The target is the bacterial phosphoribosylformylglycinamidine synthase subunit PurS.

Target sequence: MRVRVLVRPKRGILDPQGEAVRSALPALGFEGVRSVRVGRLIELELESEAEVEAMCRRLLANPTTEEYEWEVVG

Starting minibinder: DDKVKVEVVMYDKKVKEDSLEAQRRIALRKSREIFRFFKKFFASTGMEIVVKVTIEIKGRFFTFVFDDGGRLVEEEIANQ

The predicted pose of the binder on its target:
């Protein structure tokens, strides 16, 4: 099965990439931007979803600074 | 291998059109411009990207998801 994991900075934690981009967008004519979040999208090929939560907590995300969500996509 | 996921939330108060179809067309066009910007912005990394853009027009929320090739792979329209 195929699992997709999104890892990104927790709300309230500094997101330097998102902030750098958000500050540049008005100069390029994109007004009205409320937020930009930049994260990592990780695709996994697994026999079952049973281990995904543990993989996220232990390997894929920094539990102090990052949040994650995942879904089975195939 | 990881991809870069970019999520943009914005509004456009300059749109005068009231019809859903016209608003969708405007939102999609702007979302494609945003995708092209991020494709160039991350080009030097060599990483593939996925871009999700949500644009509010007059209380409607238009969400478009583009893959690395710029193809529209997901779309949602919601109110309020």
């Amino acid at each position: 099965m195929r699992v997709r994991v999104l890892v990104r900075p927790k709300r309230g934690i500094l997101d330097p990439q998102g902030e750098a981009v958000r500050s540049a967008l008005p100069a390029l004519g994109f007004e009205g931007v409320r937020s930009v979040r930049v994260g990592r999208l990780i695709e996994l090929e697994l026999e079952s979803e049973a281990e995904v939560e543990a993989m996220c907590r232990r390997l894929l995300a920094n539990p102090t600074t990052e949040e994650y969500e995942w879904e089975v996509v195939g | 291998d990881d991809k870069v996921k970019v999520e943009v939330v914005m509004y456009d108060k300059k749109v005068k059109e009231d019809s859903l179809e016209a608003q969708r067309r405007i939102a999609l066009r702007k979302s494609r411009e945003i995708f092209r910007f991020f494709k160039k912005f991350f080009a030097s990394t060599g990483m593939e990207i996925v871009v999700k853009v949500t644009i509010e027009i007059k209380g409607r929320f238009f969400t478009f998801v583009f893959d690395d090739g710029g193809r529209l792979v997901e779309e949602e329209i919601a109110n309020q």

All the structures and binding effects described here are computed, and none has been measured.

## Lys5Tyr

What does Lys5Tyr do on the binder's first strand? The mutant is predicted to bind better and becomes the best design so far. Tyrosine keeps the backbone hydrogen bond to target Gly39 and the contact with Leu6, and adds packing against Arg40. An uncharged ring probably suits these hydrophobic and positive neighbours better than lysine does.

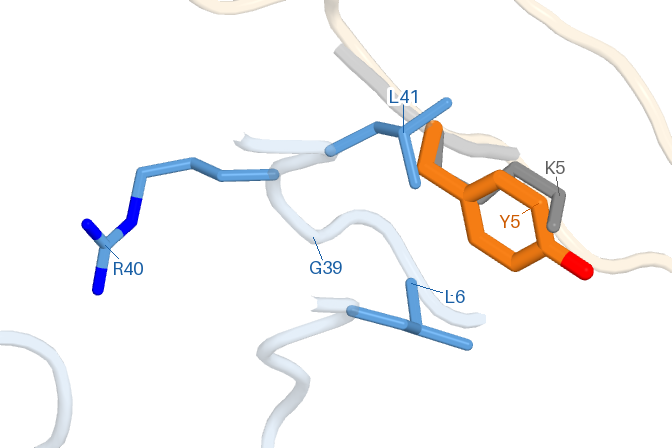
Lys5Tyr, with the old side chain gray, the new one orange, and target Leu6, Gly39, Arg40 and Leu41 blue. The close-ups each come from a single predicted structure, whose polar contacts are dashed; a bond that most other predictions lack is treated as absent in the text.

## Tyr5Leu

Does removing that ring with Tyr5Leu matter? Predicted binding hardly changes, so tyrosine stays. Leucine also rests against target Leu6 and Arg40 and keeps the backbone bond, suggesting that hydrophobic bulk is enough here.

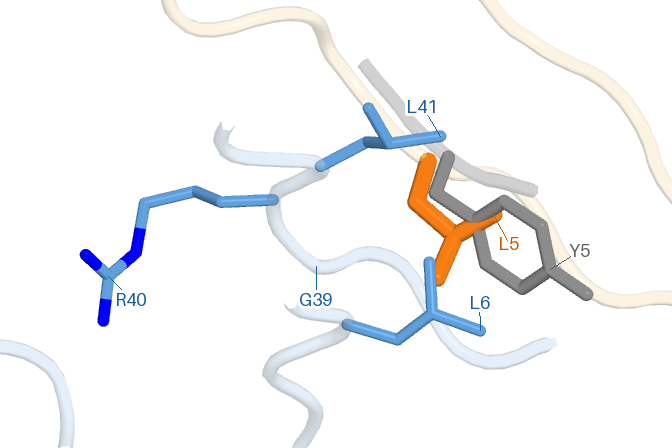
Tyr5Leu beside target Leu6, Gly39 and Arg40.

## Asp2Gly and Lys3Gln

What if Asp2Gly and Lys3Gln remove two charges where the first strand begins? This mutant is predicted to bind worse and is dropped. Gln3 keeps the backbone bond to target Leu41 but loses lysine's salt bridge to Glu43, while position 2 makes little contact either way. Binder Glu74 also ends up near the like-charged target Glu71. The lost bridge may contribute, as may glycine's flexibility.

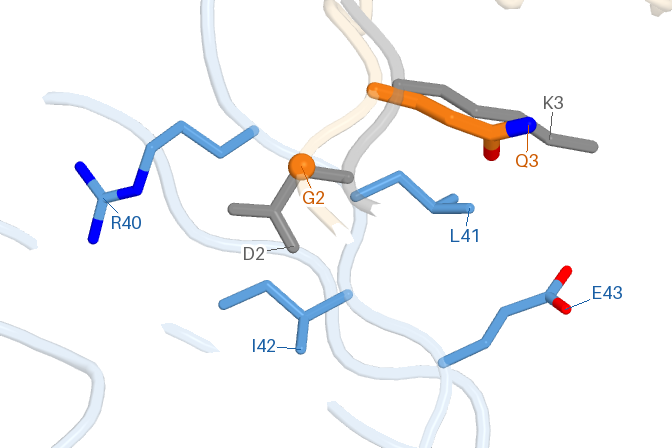
Asp2Gly and Lys3Gln near target Leu41, Ile42 and Glu43.

## Tyr11Lys

How does Tyr11Lys fare at the strand's other end? It is predicted to bind about as well, and Tyr11 stays. Lysine preserves the backbone bond to target Gly32 but packs against Arg34 instead of Gly32. That contact may offset the cost of bringing two positive charges together.

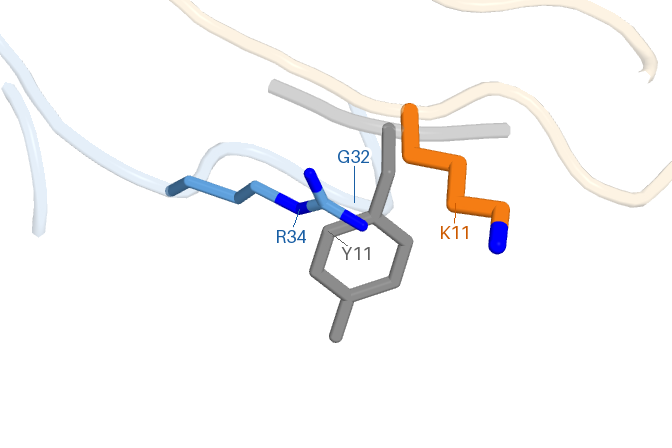
Tyr11Lys beside target Gly32 and Arg34.

## Met10Leu

And Met10Leu, next door? The prediction is essentially unchanged, so methionine remains. Both side chains lie against target Val33, which seems to accept either shape. On the binder's helix, Phe42 gains contact with target Val21 while Phe38 loses target Val36.

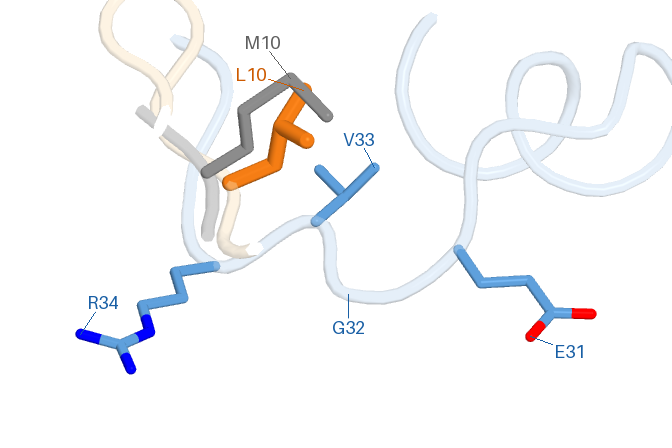
Met10Leu near target Gly32, Val33 and Arg34.

## Lys3Leu and Val4His

What follows from Lys3Leu with Val4His, both on the first strand? The pair is predicted to bind worse, and neither edit is kept. The binder cannot be placed reliably on the target, so its new contacts are unknown. Leucine cannot reproduce the salt bridge to target Glu43, and polar histidine may sit poorly near target Val38, but both explanations are conjecture.

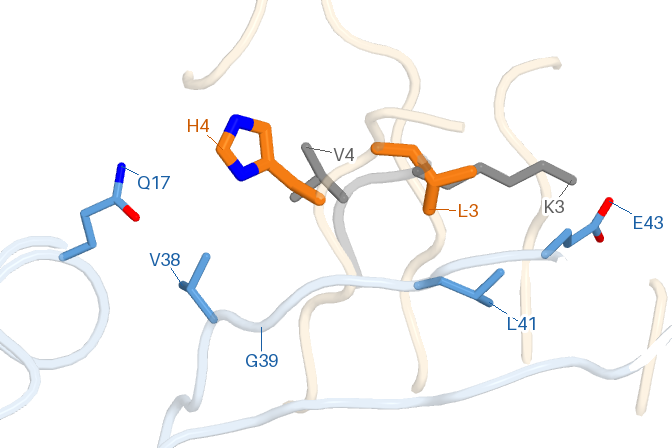
Lys3Leu and Val4His with target Val38, Leu41 and Glu43.

## Glu7Ser and Phe41Leu

Suppose Glu7Ser on the strand accompanies Phe41Leu on the helix: what then? Worse binding is predicted, and both are discarded. Serine keeps the backbone bond to target Arg37 but gives up glutamate's salt bridges to Arg8 and Arg37. Binder Leu41 only grazes target Val21, where phenylalanine packs, and binder Phe42 loses target Val38. Lost charge pairing, lost packing or both could be responsible.

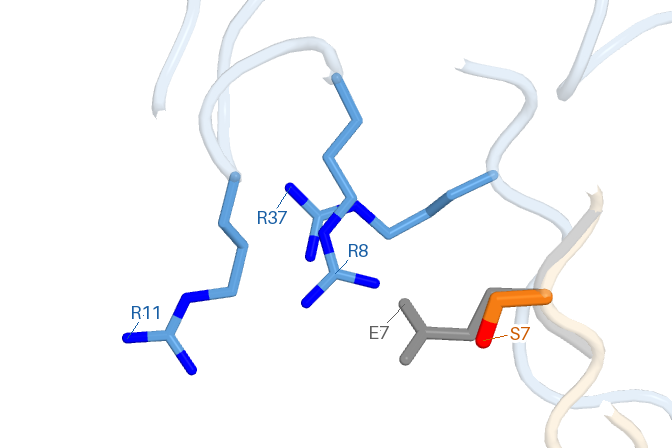
Glu7Ser near target Arg8, Arg11 and Arg37.

## Asp1Ser

What does Asp1Ser do at the binder's tip? This mutant is predicted to bind better, and the edit is carried forward. Aspartate only brushes target Leu41, and serine brushes Leu41 and Glu43. Such faint contacts explain little, although removing a negative charge near Glu43 may help.

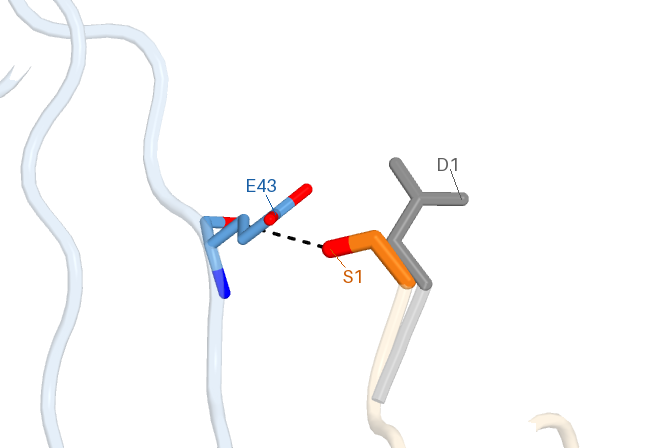
Asp1Ser near target Glu43.

## Val4Met and Phe38Val

What happens when Val4Met lengthens a strand side chain and Phe38Val shrinks one on the helix? The mutant is predicted to bind far better and becomes the best design so far. Met4 packs against target Val38, which valine scarcely reaches. The binder's own Val38 gives up phenylalanine's packing on target Val21 and Val36, and binder Tyr11 stops packing on target Gly32.

Meanwhile, binder Val6, Phe37 and Phe41 gain contacts with target Val38, Ala24 and Ala20, respectively. Removing a bulky ring may let helix and strand settle more closely onto the target, but neither edit can be credited alone.

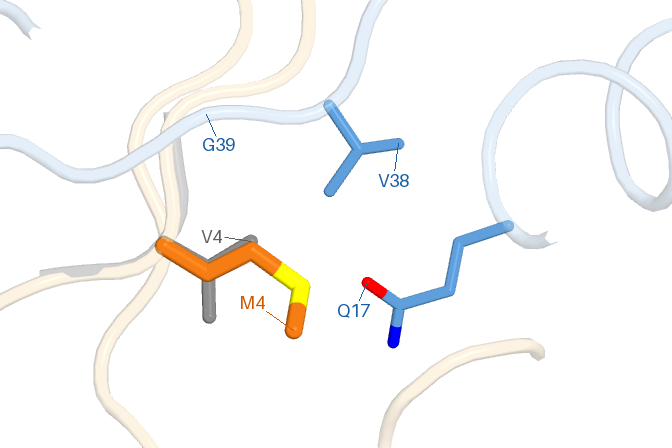
Val4Met near target Gln17, Val38 and Gly39.

## Ser1His and Met4Ile

Do Ser1His and Met4Ile shift the balance? Predicted binding stays about level, so neither is adopted. Histidine, like serine, hardly meets the target. Isoleucine loses most of methionine's contact with target Val38, while binder Tyr11 regains its packing on target Gly32, perhaps in compensation.

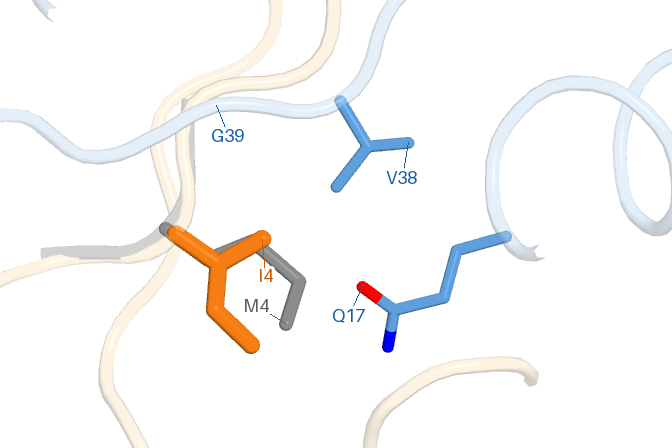
Met4Ile near target Gln17, Val38 and Gly39.

## Glu7Phe and Val38Met

What about adding hydrophobic bulk to strand and helix with Glu7Phe and Val38Met? This mutant is predicted to bind far worse and is rejected. Phe7 retains the backbone bond to target Arg37 but loses the salt bridge and packing with Arg8. Met38 reaches target Val21, yet binder Tyr5, Val6 and Phe37 lose target Leu41, Val38 and Ala24, respectively. The larger helix residue may prop the surfaces apart, though its effect cannot be separated from the lost charge.

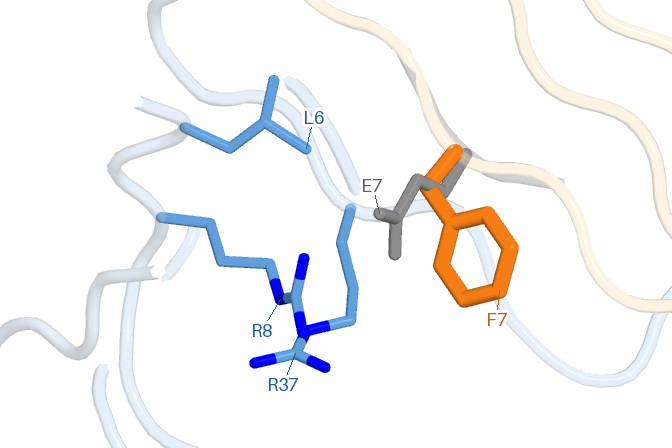
Glu7Phe beside target Leu6, Arg8 and Arg37.

## Met4Leu and Val6Ile

How does the first strand respond to Met4Leu with Val6Ile? The mutant is predicted to bind much as before and is set aside. Ile6 packs against target Val38 as valine does, whereas Leu4 touches it more lightly than methionine. This patch appears to tolerate several aliphatic shapes.

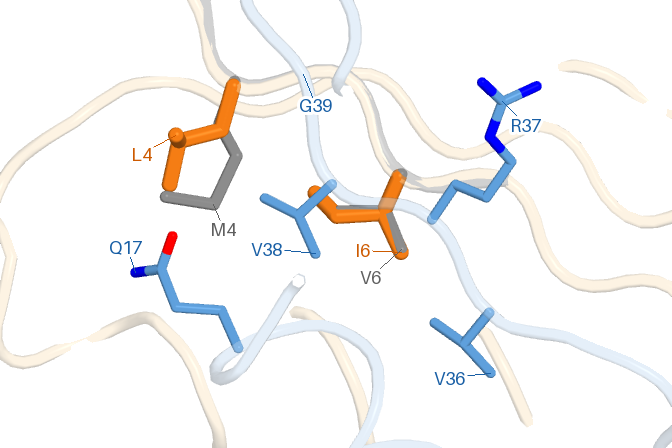
Met4Leu and Val6Ile near target Val36, Val38 and Gly39.

## Glu56Phe and Glu74Asp

What comes of Glu56Phe and Glu74Asp, on the second and fourth strands? Little changes in predicted binding, and both glutamates stay. Their respective salt bridges to target Arg34 and Arg4 vanish in the mutant, and neither replacement makes a lasting contact. Binder Met10 gains target Gly32, while binder Lys13 approaches the positive Arg34. These bridges may be worth little, as is common where water competes for charges.

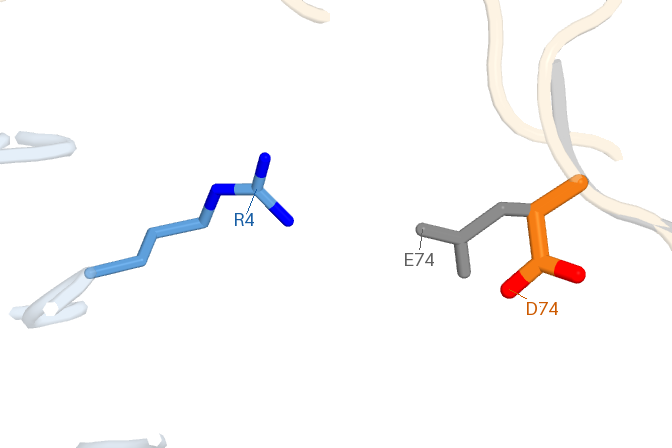
Glu74Asp near target Arg4.

## Tyr11Lys in a new setting

Does Tyr11Lys behave differently now that tyrosine rests on target Arg34? Again the mutant is predicted to bind about equally well, and tyrosine is retained. Lysine keeps that packing, despite the like charges, and the backbone bond to target Gly32. The backbone probably matters more here than the side chain.

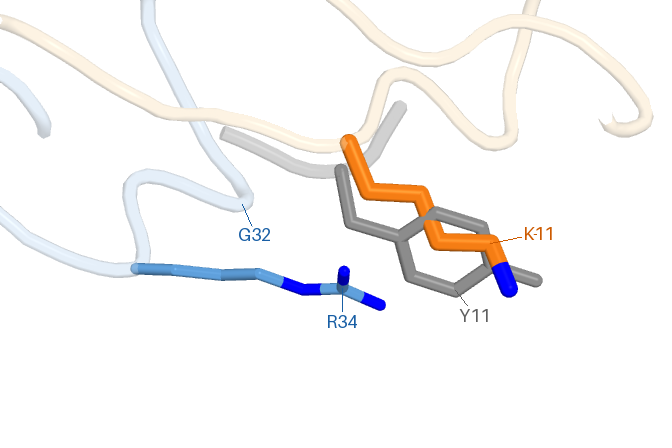
Tyr11Lys with target Gly32 and Arg34.

## Met4Leu

What does Met4Leu do alone? Predicted binding holds steady, and Met4 remains. Leucine only skims target Val38, so methionine's closer packing there seems dispensable.

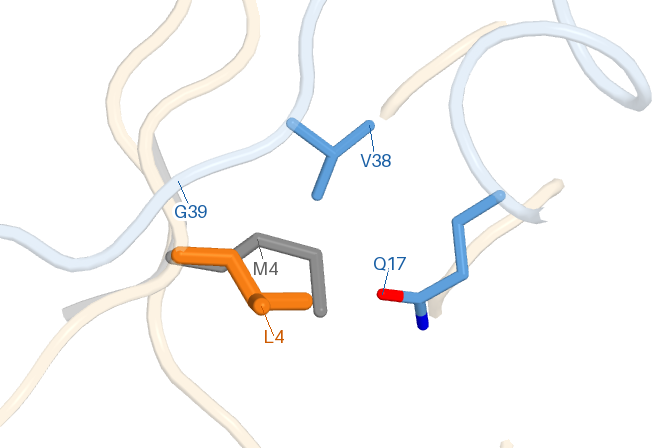
Met4Leu near target Gln17, Val38 and Gly39.

## Asp2Val

How does Asp2Val fare in the binder's opening loop? It is predicted to bind no better or worse, and is not kept. Where aspartate makes only glancing contact, valine packs against target Arg40 and Ile42. Binder Ser1 also gains hydrogen bonds to target Glu43, and binder Tyr5 meets target Arg40. Why these additions bring no gain is unclear.

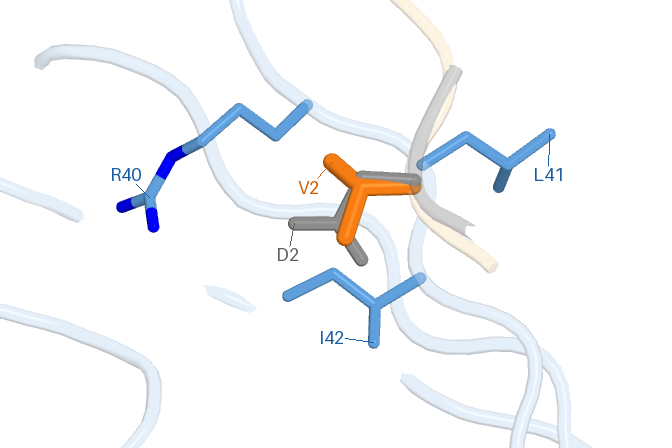
Asp2Val beside target Arg40, Leu41 and Ile42.

## What PurS asks of a binder

The best design overall carries Asp1Ser, Val4Met, Lys5Tyr and Phe38Val, and is predicted to bind far better than the start, with a confidently modelled interface.

Final sequence: SDKMYVEVVMYDKKVKEDSLEAQRRIALRKSREIFRFVKKFFASTGMEIVVKVTIEIKGRFFTFVFDDGGRLVEEEIANQ

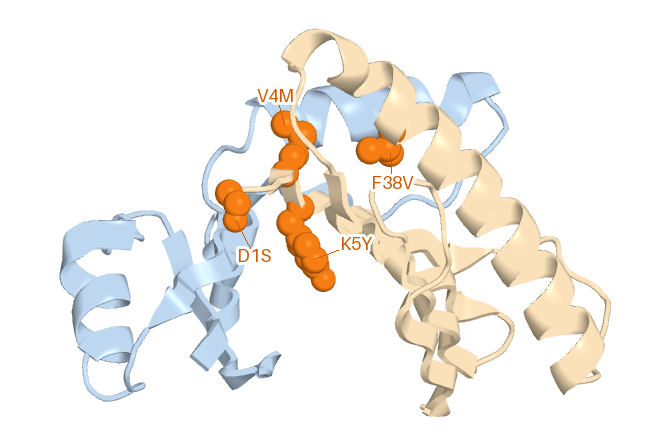
The final complex, with the target pale blue, the binder pale orange and side chains that differ from the start as orange spheres.

The predictions favor a binder strand that pairs with the target's backbone through positions 3, 5, 7, 9 and 11. Along it, they favor tyrosine or leucine over lysine at 5, and accept several nonpolar side chains at 4, 6 and 10, near target Val38 and Val33. At position 1, serine is preferred to aspartate.

On the helix, the favored arrangement has a small residue at binder position 38, with Phe37, Phe41 and Phe42 covering target Ala20, Val21, Ala24, Leu25 and Leu28.

The predictions argue for keeping binder Lys3 and Glu7 opposite target Glu43 and Arg8, and against histidine at 4, bulk at 38 or a smaller residue at 41, although each of these lessons rests on paired edits. Extra packing at position 2 and the salt bridges from positions 56 and 74 appear to count for little.